# Shaping a nanobody against a Rhodococcus DUF3263 protein

An arginine on a helix is the most distinctive residue of this site: long, positively charged and rich in hydrogen-bond donors. It belongs to our target, a DUF3263 domain-containing protein from Rhodococcus, and shares the surface with leucines, glutamates and several small side chains.

Target sequence: MNATELSILEMEKRYYQYASSKEEAIRNELSLSPIRYYQKLASIIDNPEVIAAEPVLTGRLRRIRDRASERRCHRPRSA

Starting nanobody (VHH): QVQLQESGGGLVQAGGSLRLSCAASGSSTSGFFFGWYRQAPGKLRELVAAITPRGVAAYADSVKGRFTISRDNAKNTVYLQMNSLKAEDTAVYYCNAEDVLSPVDYDYWGQGTQVTVSS

Every structure and outcome here reflects how a prediction model sees the interface, with nothing measured in a lab. Each mutant is built from and compared with the reference, the best design so far. Mutations are always in the binder, and target residues are marked as such. Numbering runs sequentially along each chain and follows no antibody scheme.

## CDR2 and neighbouring CDR1

Q: What do T52→A and P53→K, side by side in CDR2, do to the starting design?

A: The mutant ranks worse. It gives up a hydroxyl and swaps a rigid proline for a flexible, charged lysine. Neither design is placed reliably on the target, so contacts cannot explain the difference. The start remains the reference.

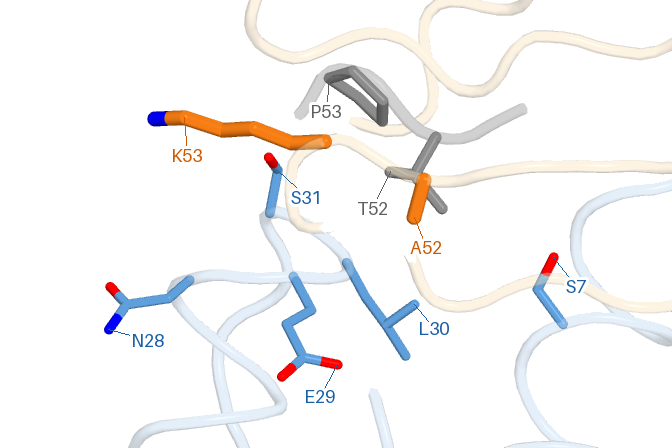
T52→A and P53→K, with old side chains in gray, new ones in orange, and target S7, N28, E29, L30 and S31 in blue. Each close-up shows one of several predicted models, with close polar atoms joined by dashes; a bond that most other predictions lack is treated as absent in the text.

Q: And if P53→K comes with A50→S, also in CDR2?

A: Predicted affinity decreases, again without a trustworthy binding geometry. The lysine shared by both mutants may be responsible, but it is never tested alone.

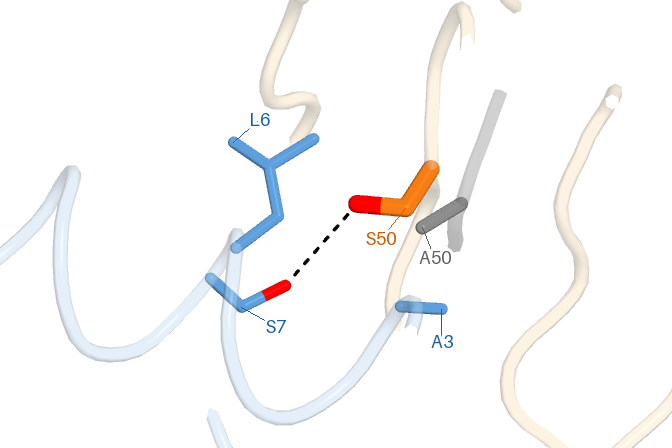
A50→S with target A3, L6 and S7.

Q: What follows from T29→V in CDR1 and R54→K in CDR2?

A: This mutant ranks better and becomes the reference. The nanobody now takes a well-defined position, with K54 against target E29, where a positive side chain plausibly suits the acidic neighbour. V29 has no consistent contact with the target, though either mutation could be behind the gain.

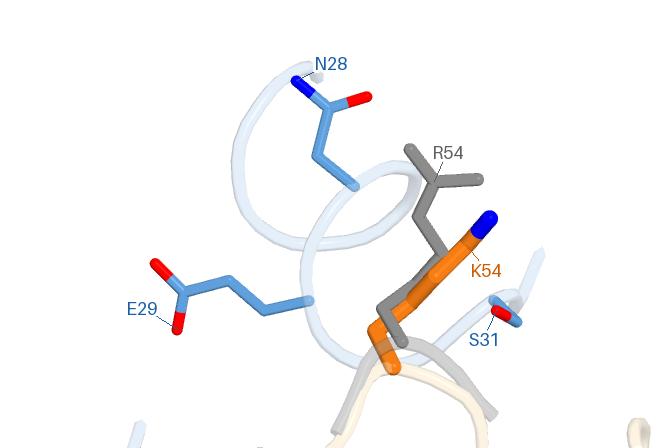
R54→K with target N28, E29 and S31.

Q: How does the reference respond to F33→M in CDR1 and V56→K in CDR2?

A: It is predicted to bind more weakly. The F33 ring spans target A3, T4, S7, L30 and L32, whereas methionine reaches only target A3. K56 still lies against target E29, but brings its positive charge near target R14. Elsewhere, binder Y37 and L101 gain contacts while E98 and V100 lose some. Thinner packing and charge repulsion are both plausible costs.

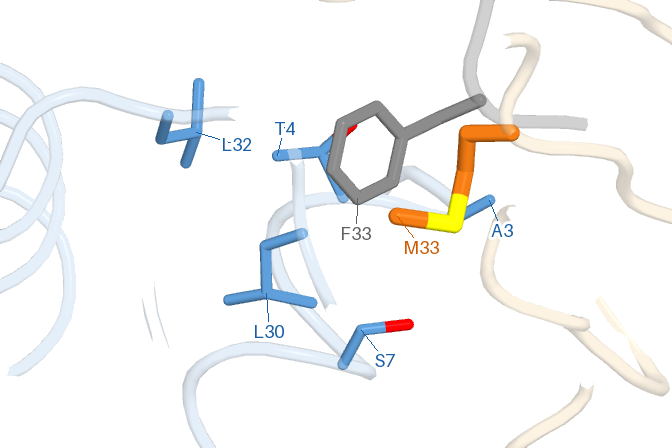
F33→M with target A3, T4, S7, L30 and L32.

## Around the rim

Q: What about S28→D in CDR1 with Y106→R in CDR3?

A: Predicted affinity increases, and both mutations join the reference. Neither position touches the target consistently, before or after, so the contacts leave this gain unexplained.

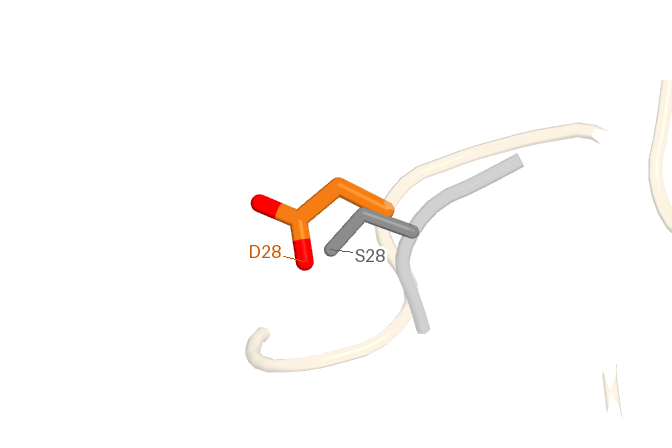
S28→D, with no target residue near enough to draw.

Q: What happens with A58→N in CDR2 and S102→G in CDR3?

A: The mutant ranks far better and is the new reference. N58 rests on target L6 and E10 as alanine does, but its amide may better suit this partly polar patch. S102 only grazes target R36, while G102 hydrogen-bonds to it through the backbone. Binder K64 also no longer sits near the like charge of target K13. How the credit divides between the mutations is unknown.

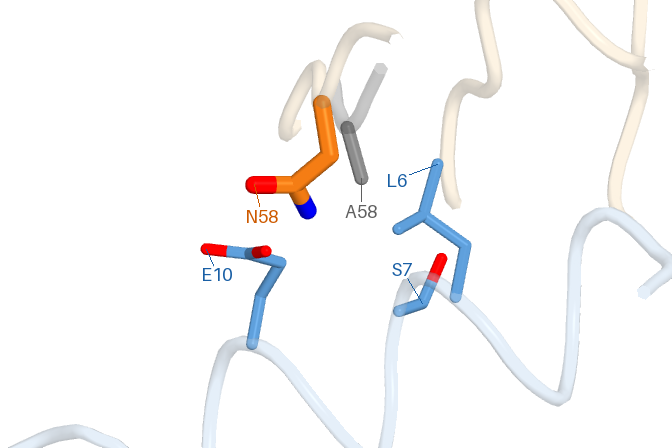
A58→N with target L6, S7 and E10.

Q: How do G35→S in CDR1 and N58→Y fare together?

A: Predicted affinity decreases sharply. S35, like glycine, only brushes target A3. Y58 keeps target L6 and E10 and adds target S7, and binder E98 gains a hydrogen bond to target N2. However, F33 loses target S7 and L32, and framework L47 loses target N2. The added bulk may shift the binder enough to loosen its existing packing.

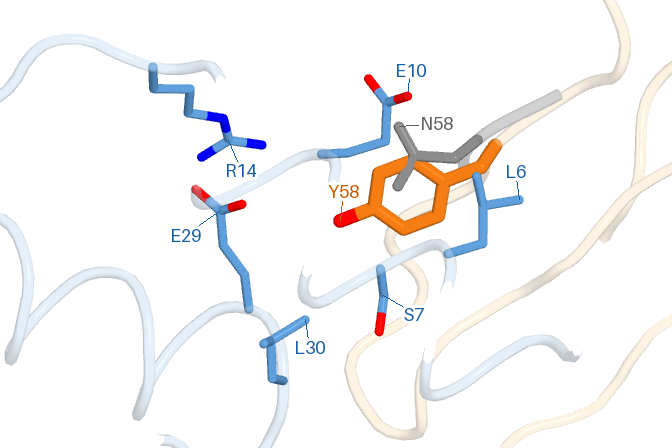
N58→Y with target L6, S7, E10, R14, E29 and L30.

## The central patch and its charged flanks

Q: What is the effect of F33→Y combined with D105→W in CDR3?

A: The pair ranks worse. Y33 adds a hydrogen bond to the backbone of target L30 but lets go of target S7 and L32. D105 forms a salt bridge with target K40, which tryptophan replaces with faint contact to target T4 and K40. V100 also comes away from that lysine. The new hydrogen bond apparently does not repay these losses.

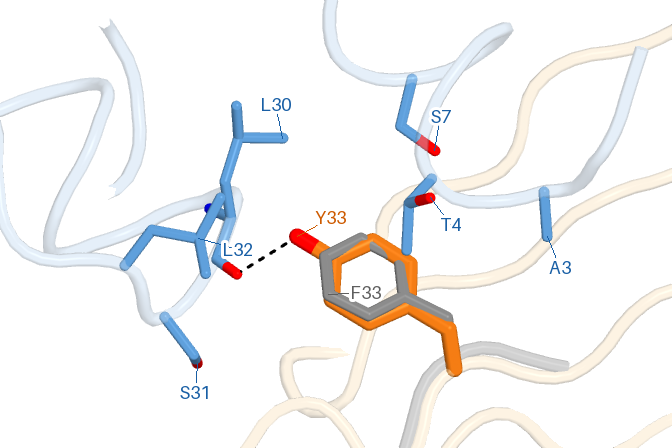
F33→Y with target A3, T4, S7, L30, S31 and L32.

Q: What if P53→L is paired with D105→S?

A: This mutant is predicted to bind far more weakly. Leucine sits on target S31 just as proline does, and serine reduces the salt bridge with target K40 to a hydrogen bond. F33 loses target S7 and L32, and K54 loses target N28. Removing the charge pair may matter, as may removing proline's restraint on the shape of CDR2.

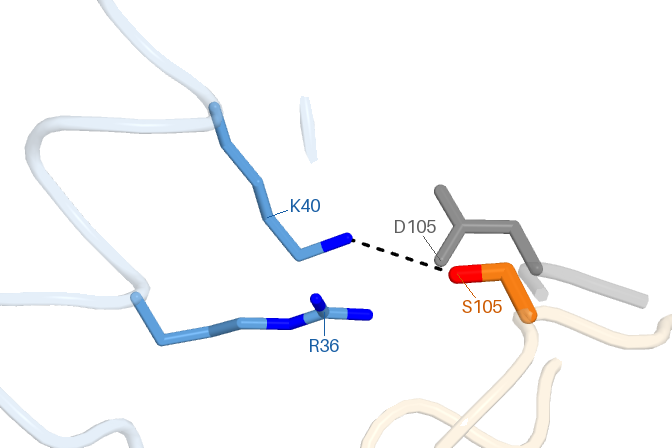
D105→S with target R36 and K40.

Q: Where do F33→R and, in CDR3, E98→N lead?

A: The mutant ranks far worse, and it docks differently. R33 hydrogen-bonds to target S7 and the backbone of target E29 in place of the ring's broad packing. In the reference, E98 lies against target N2 and A3 and hydrogen-bonds to the backbone of target A3 and T4, as well as to that threonine's side chain. N98 merely skims target A3 and T4. A carboxylate suits the exposed backbone NH groups at the start of a helix, so both mutations probably remove something useful.

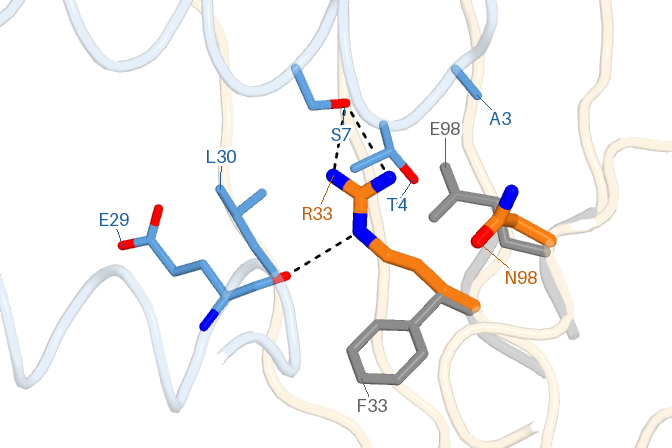
F33→R and E98→N, with the old binder laid onto the new pose, beside target A3, T4, S7, E29 and L30.

Q: What comes of G35→A with K54→F?

A: There is a large decrease in predicted affinity. A35 still hardly meets target A3, and F54 keeps lysine's contacts with target N28, E29 and S31, but has no charge to complement the glutamate. F33 loses target L32, while E98 trades packing on target A3 for a hydrogen bond to target N2. Similar shifts accompany G35→S, hinting that a side chain at binder position 35 disturbs its neighbours.

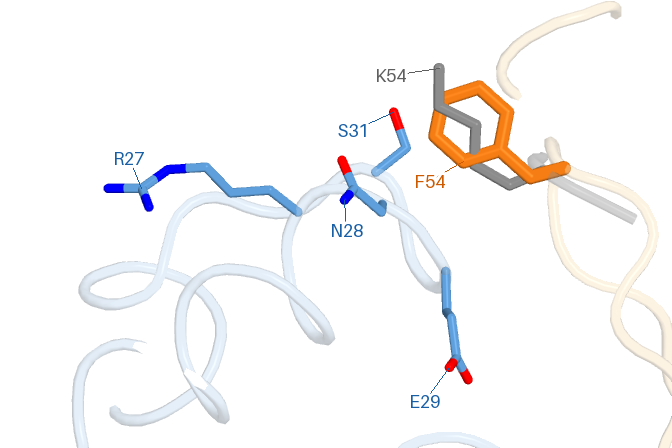
K54→F with target R27, N28, E29 and S31.

## The CDR3 tip

Q: How does the loop take L101→M and G102→W?

A: The mutant ranks worse. L101 lightly touches target S31, L32 and R36, whereas methionine finds no lasting contact. W102 retains the backbone hydrogen bond to target R36, so that bond does not require glycine. These small contact changes offer little explanation.

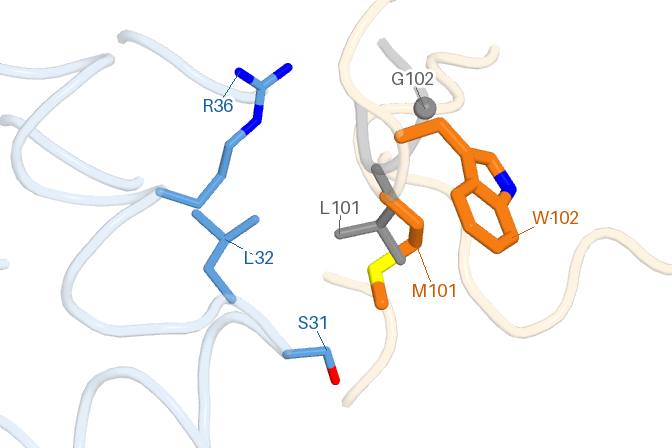
L101→M and G102→W with target S31, L32 and R36.

Q: And the polar pair V100→N and G102→D?

A: Predicted binding is weaker. N100 keeps valine's packing on target T4 and K40 and adds hydrogen bonds to both, and each mutated position keeps its backbone bond to target R36. The contacts alone do not account for the decline. One possibility is that stripping water from the polar groups costs more than the new bonds return.

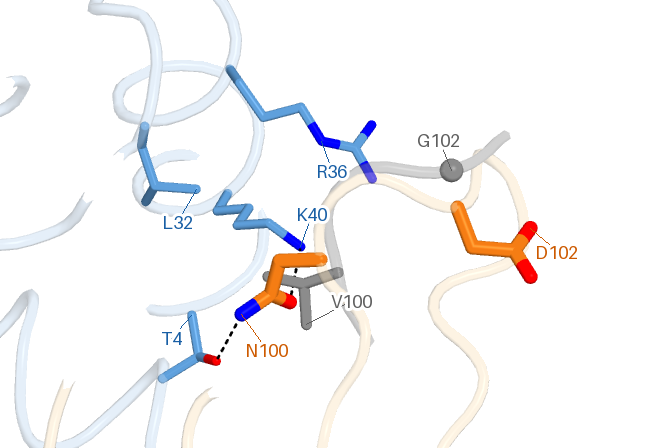
V100→N and G102→D with target T4, L32, R36 and K40.

Q: What do L101→R and G102→P do?

A: Predicted affinity is essentially unchanged, and the reference stays. Both new residues only graze target R36, and the backbone hydrogen bond from position 102 disappears. That bond therefore seems dispensable, at least in this pairing.

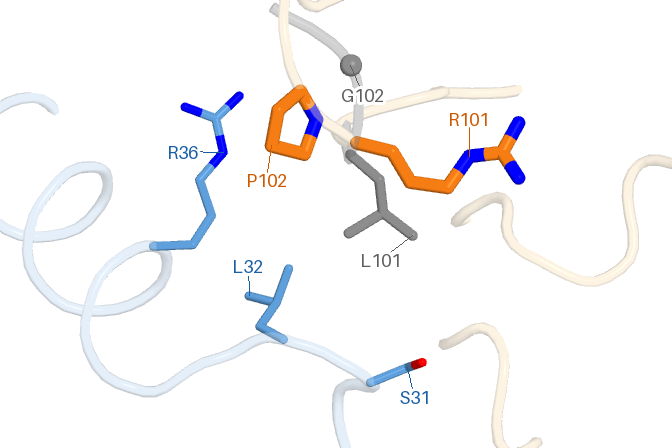
L101→R and G102→P with target S31, L32 and R36.

## Along the CDR2 face

Q: How does A50→P fare alongside L101→H?

A: The mutant is predicted to bind more weakly. P50 adds target L6 to alanine's contact with target A3, but F33 loses its own contact with target A3. H101 stays marginal, brushing target S31 and L32. Proline fits poorly in most β-strands and may distort the surface next to F33.

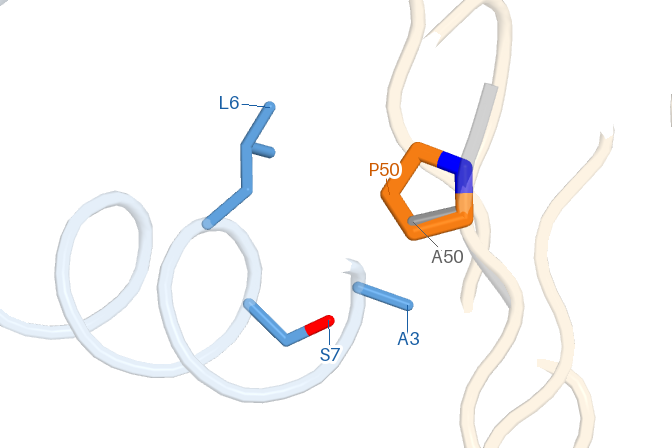
A50→P with target A3, L6 and S7.

Q: What results from K54→I and Y59→F?

A: They rank worse. Isoleucine keeps target E29 but loses target N28 and S31, while position 59 barely reaches target L6 with either ring. Since F54 keeps lysine's contacts and also appears in a lower-ranked mutant, lost charge is a more consistent explanation than lost reach, though neither mutation is isolated.

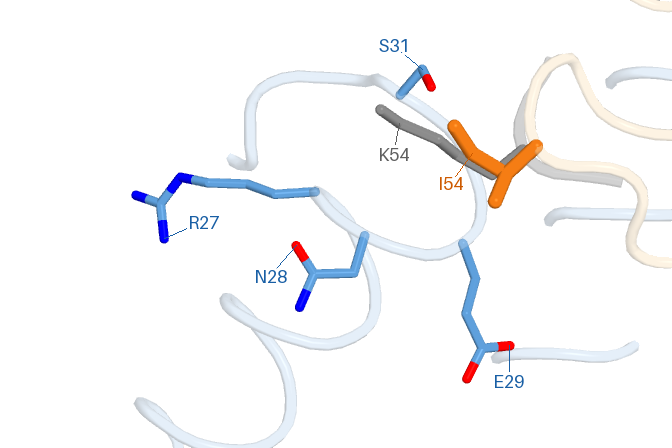
K54→I with target R27, N28, E29 and S31.

Q: What happens with T52→Y and Y59→W?

A: Predicted affinity decreases steeply, and the binder no longer has a reliable placement. In the reference, T52 hydrogen-bonds to the backbone of target E29 and nestles against target L30, while Y59 only skims target L6. Tyrosine may be too large for threonine's place, but there is no dependable mutant structure to check.

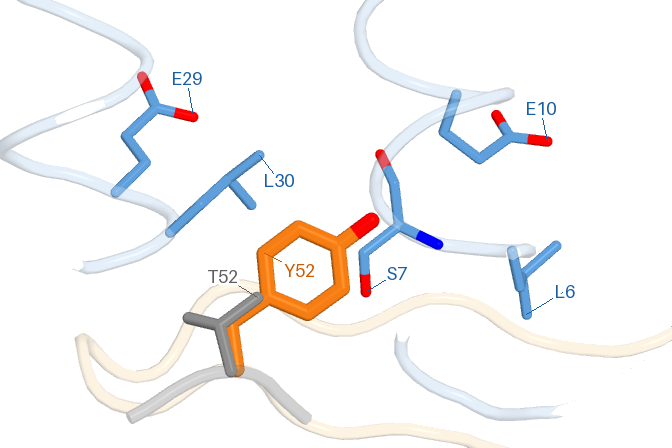
T52→Y with target L6, S7, E10, E29 and L30.

Q: What about F33→G with N58→D?

A: This mutant ranks far worse, and its position on the target is uncertain. Glycine removes the ring that covers target A3, T4, S7, L30 and L32. Aspartate puts a negative charge where N58 meets target L6 and E10, and could repel the glutamate. Either might unsettle the complex.

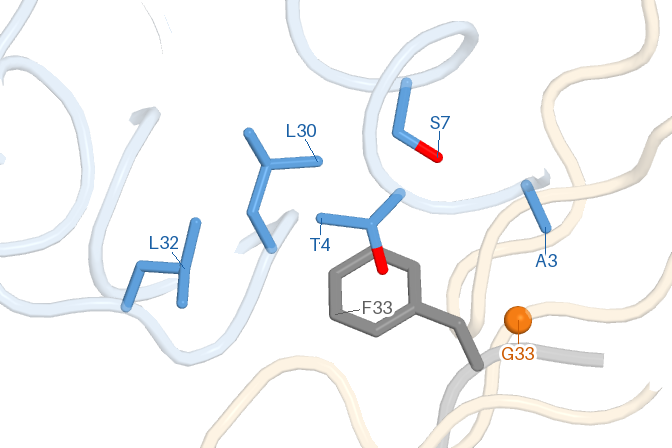
F33→G with target A3, T4, S7, L30 and L32.

## The whole interface

The best design overall is the reference that emerges with A58→N and S102→G, and it also carries S28→D, T29→V, R54→K and Y106→R. It ranks far better than the start and has a confidently predicted interface.

Final sequence: QVQLQESGGGLVQAGGSLRLSCAASGSDVSGFFFGWYRQAPGKLRELVAAITPKGVANYADSVKGRFTISRDNAKNTVYLQMNSLKAEDTAVYYCNAEDVLGPVDRDYWGQGTQVTVSS

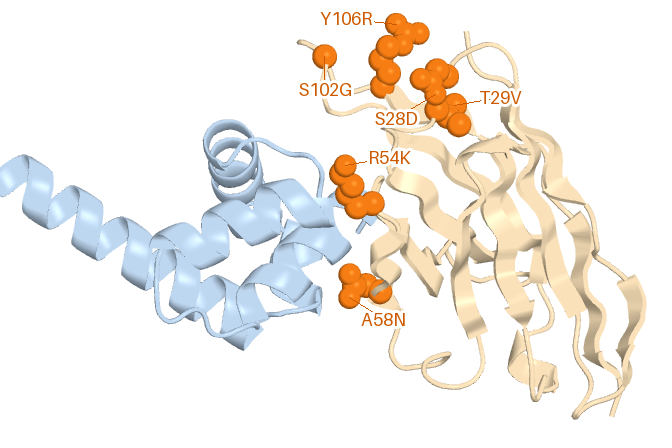
The final complex, with the target in pale blue, the binder in pale orange and side chains that differ from the start as orange spheres.

What does this target want from a binder? Because the mutations come in pairs, preferences at single positions are inferences. At the centre, the predictions favor phenylalanine at binder position 33, bridging target A3, T4 and S7 to target L30 and L32, with small A50 and G35 nearby. They favor glutamate at 98 against the start of the target's first helix, nonpolar valine at 100 on target T4 and K40, and an acid at 105 for target K40. Target R36 is met mainly by the CDR3 backbone.

In CDR2, the predictions favor compact T52 against the backbone of target E29, P53 on target S31, and lysine at 54 with uncharged V56 beside target E29. Neutral, modestly sized N58 covers target L6 and E10, and framework L47 adds packing on target N2 and L6.

They disfavor replacing F33, adding bulk at 35, 52 or 58, removing the charges at 54, 98 or 105, and placing like charges near target E10 or R14. Above all, they favor preserving the packing around F33 over adding hydrogen bonds at its expense.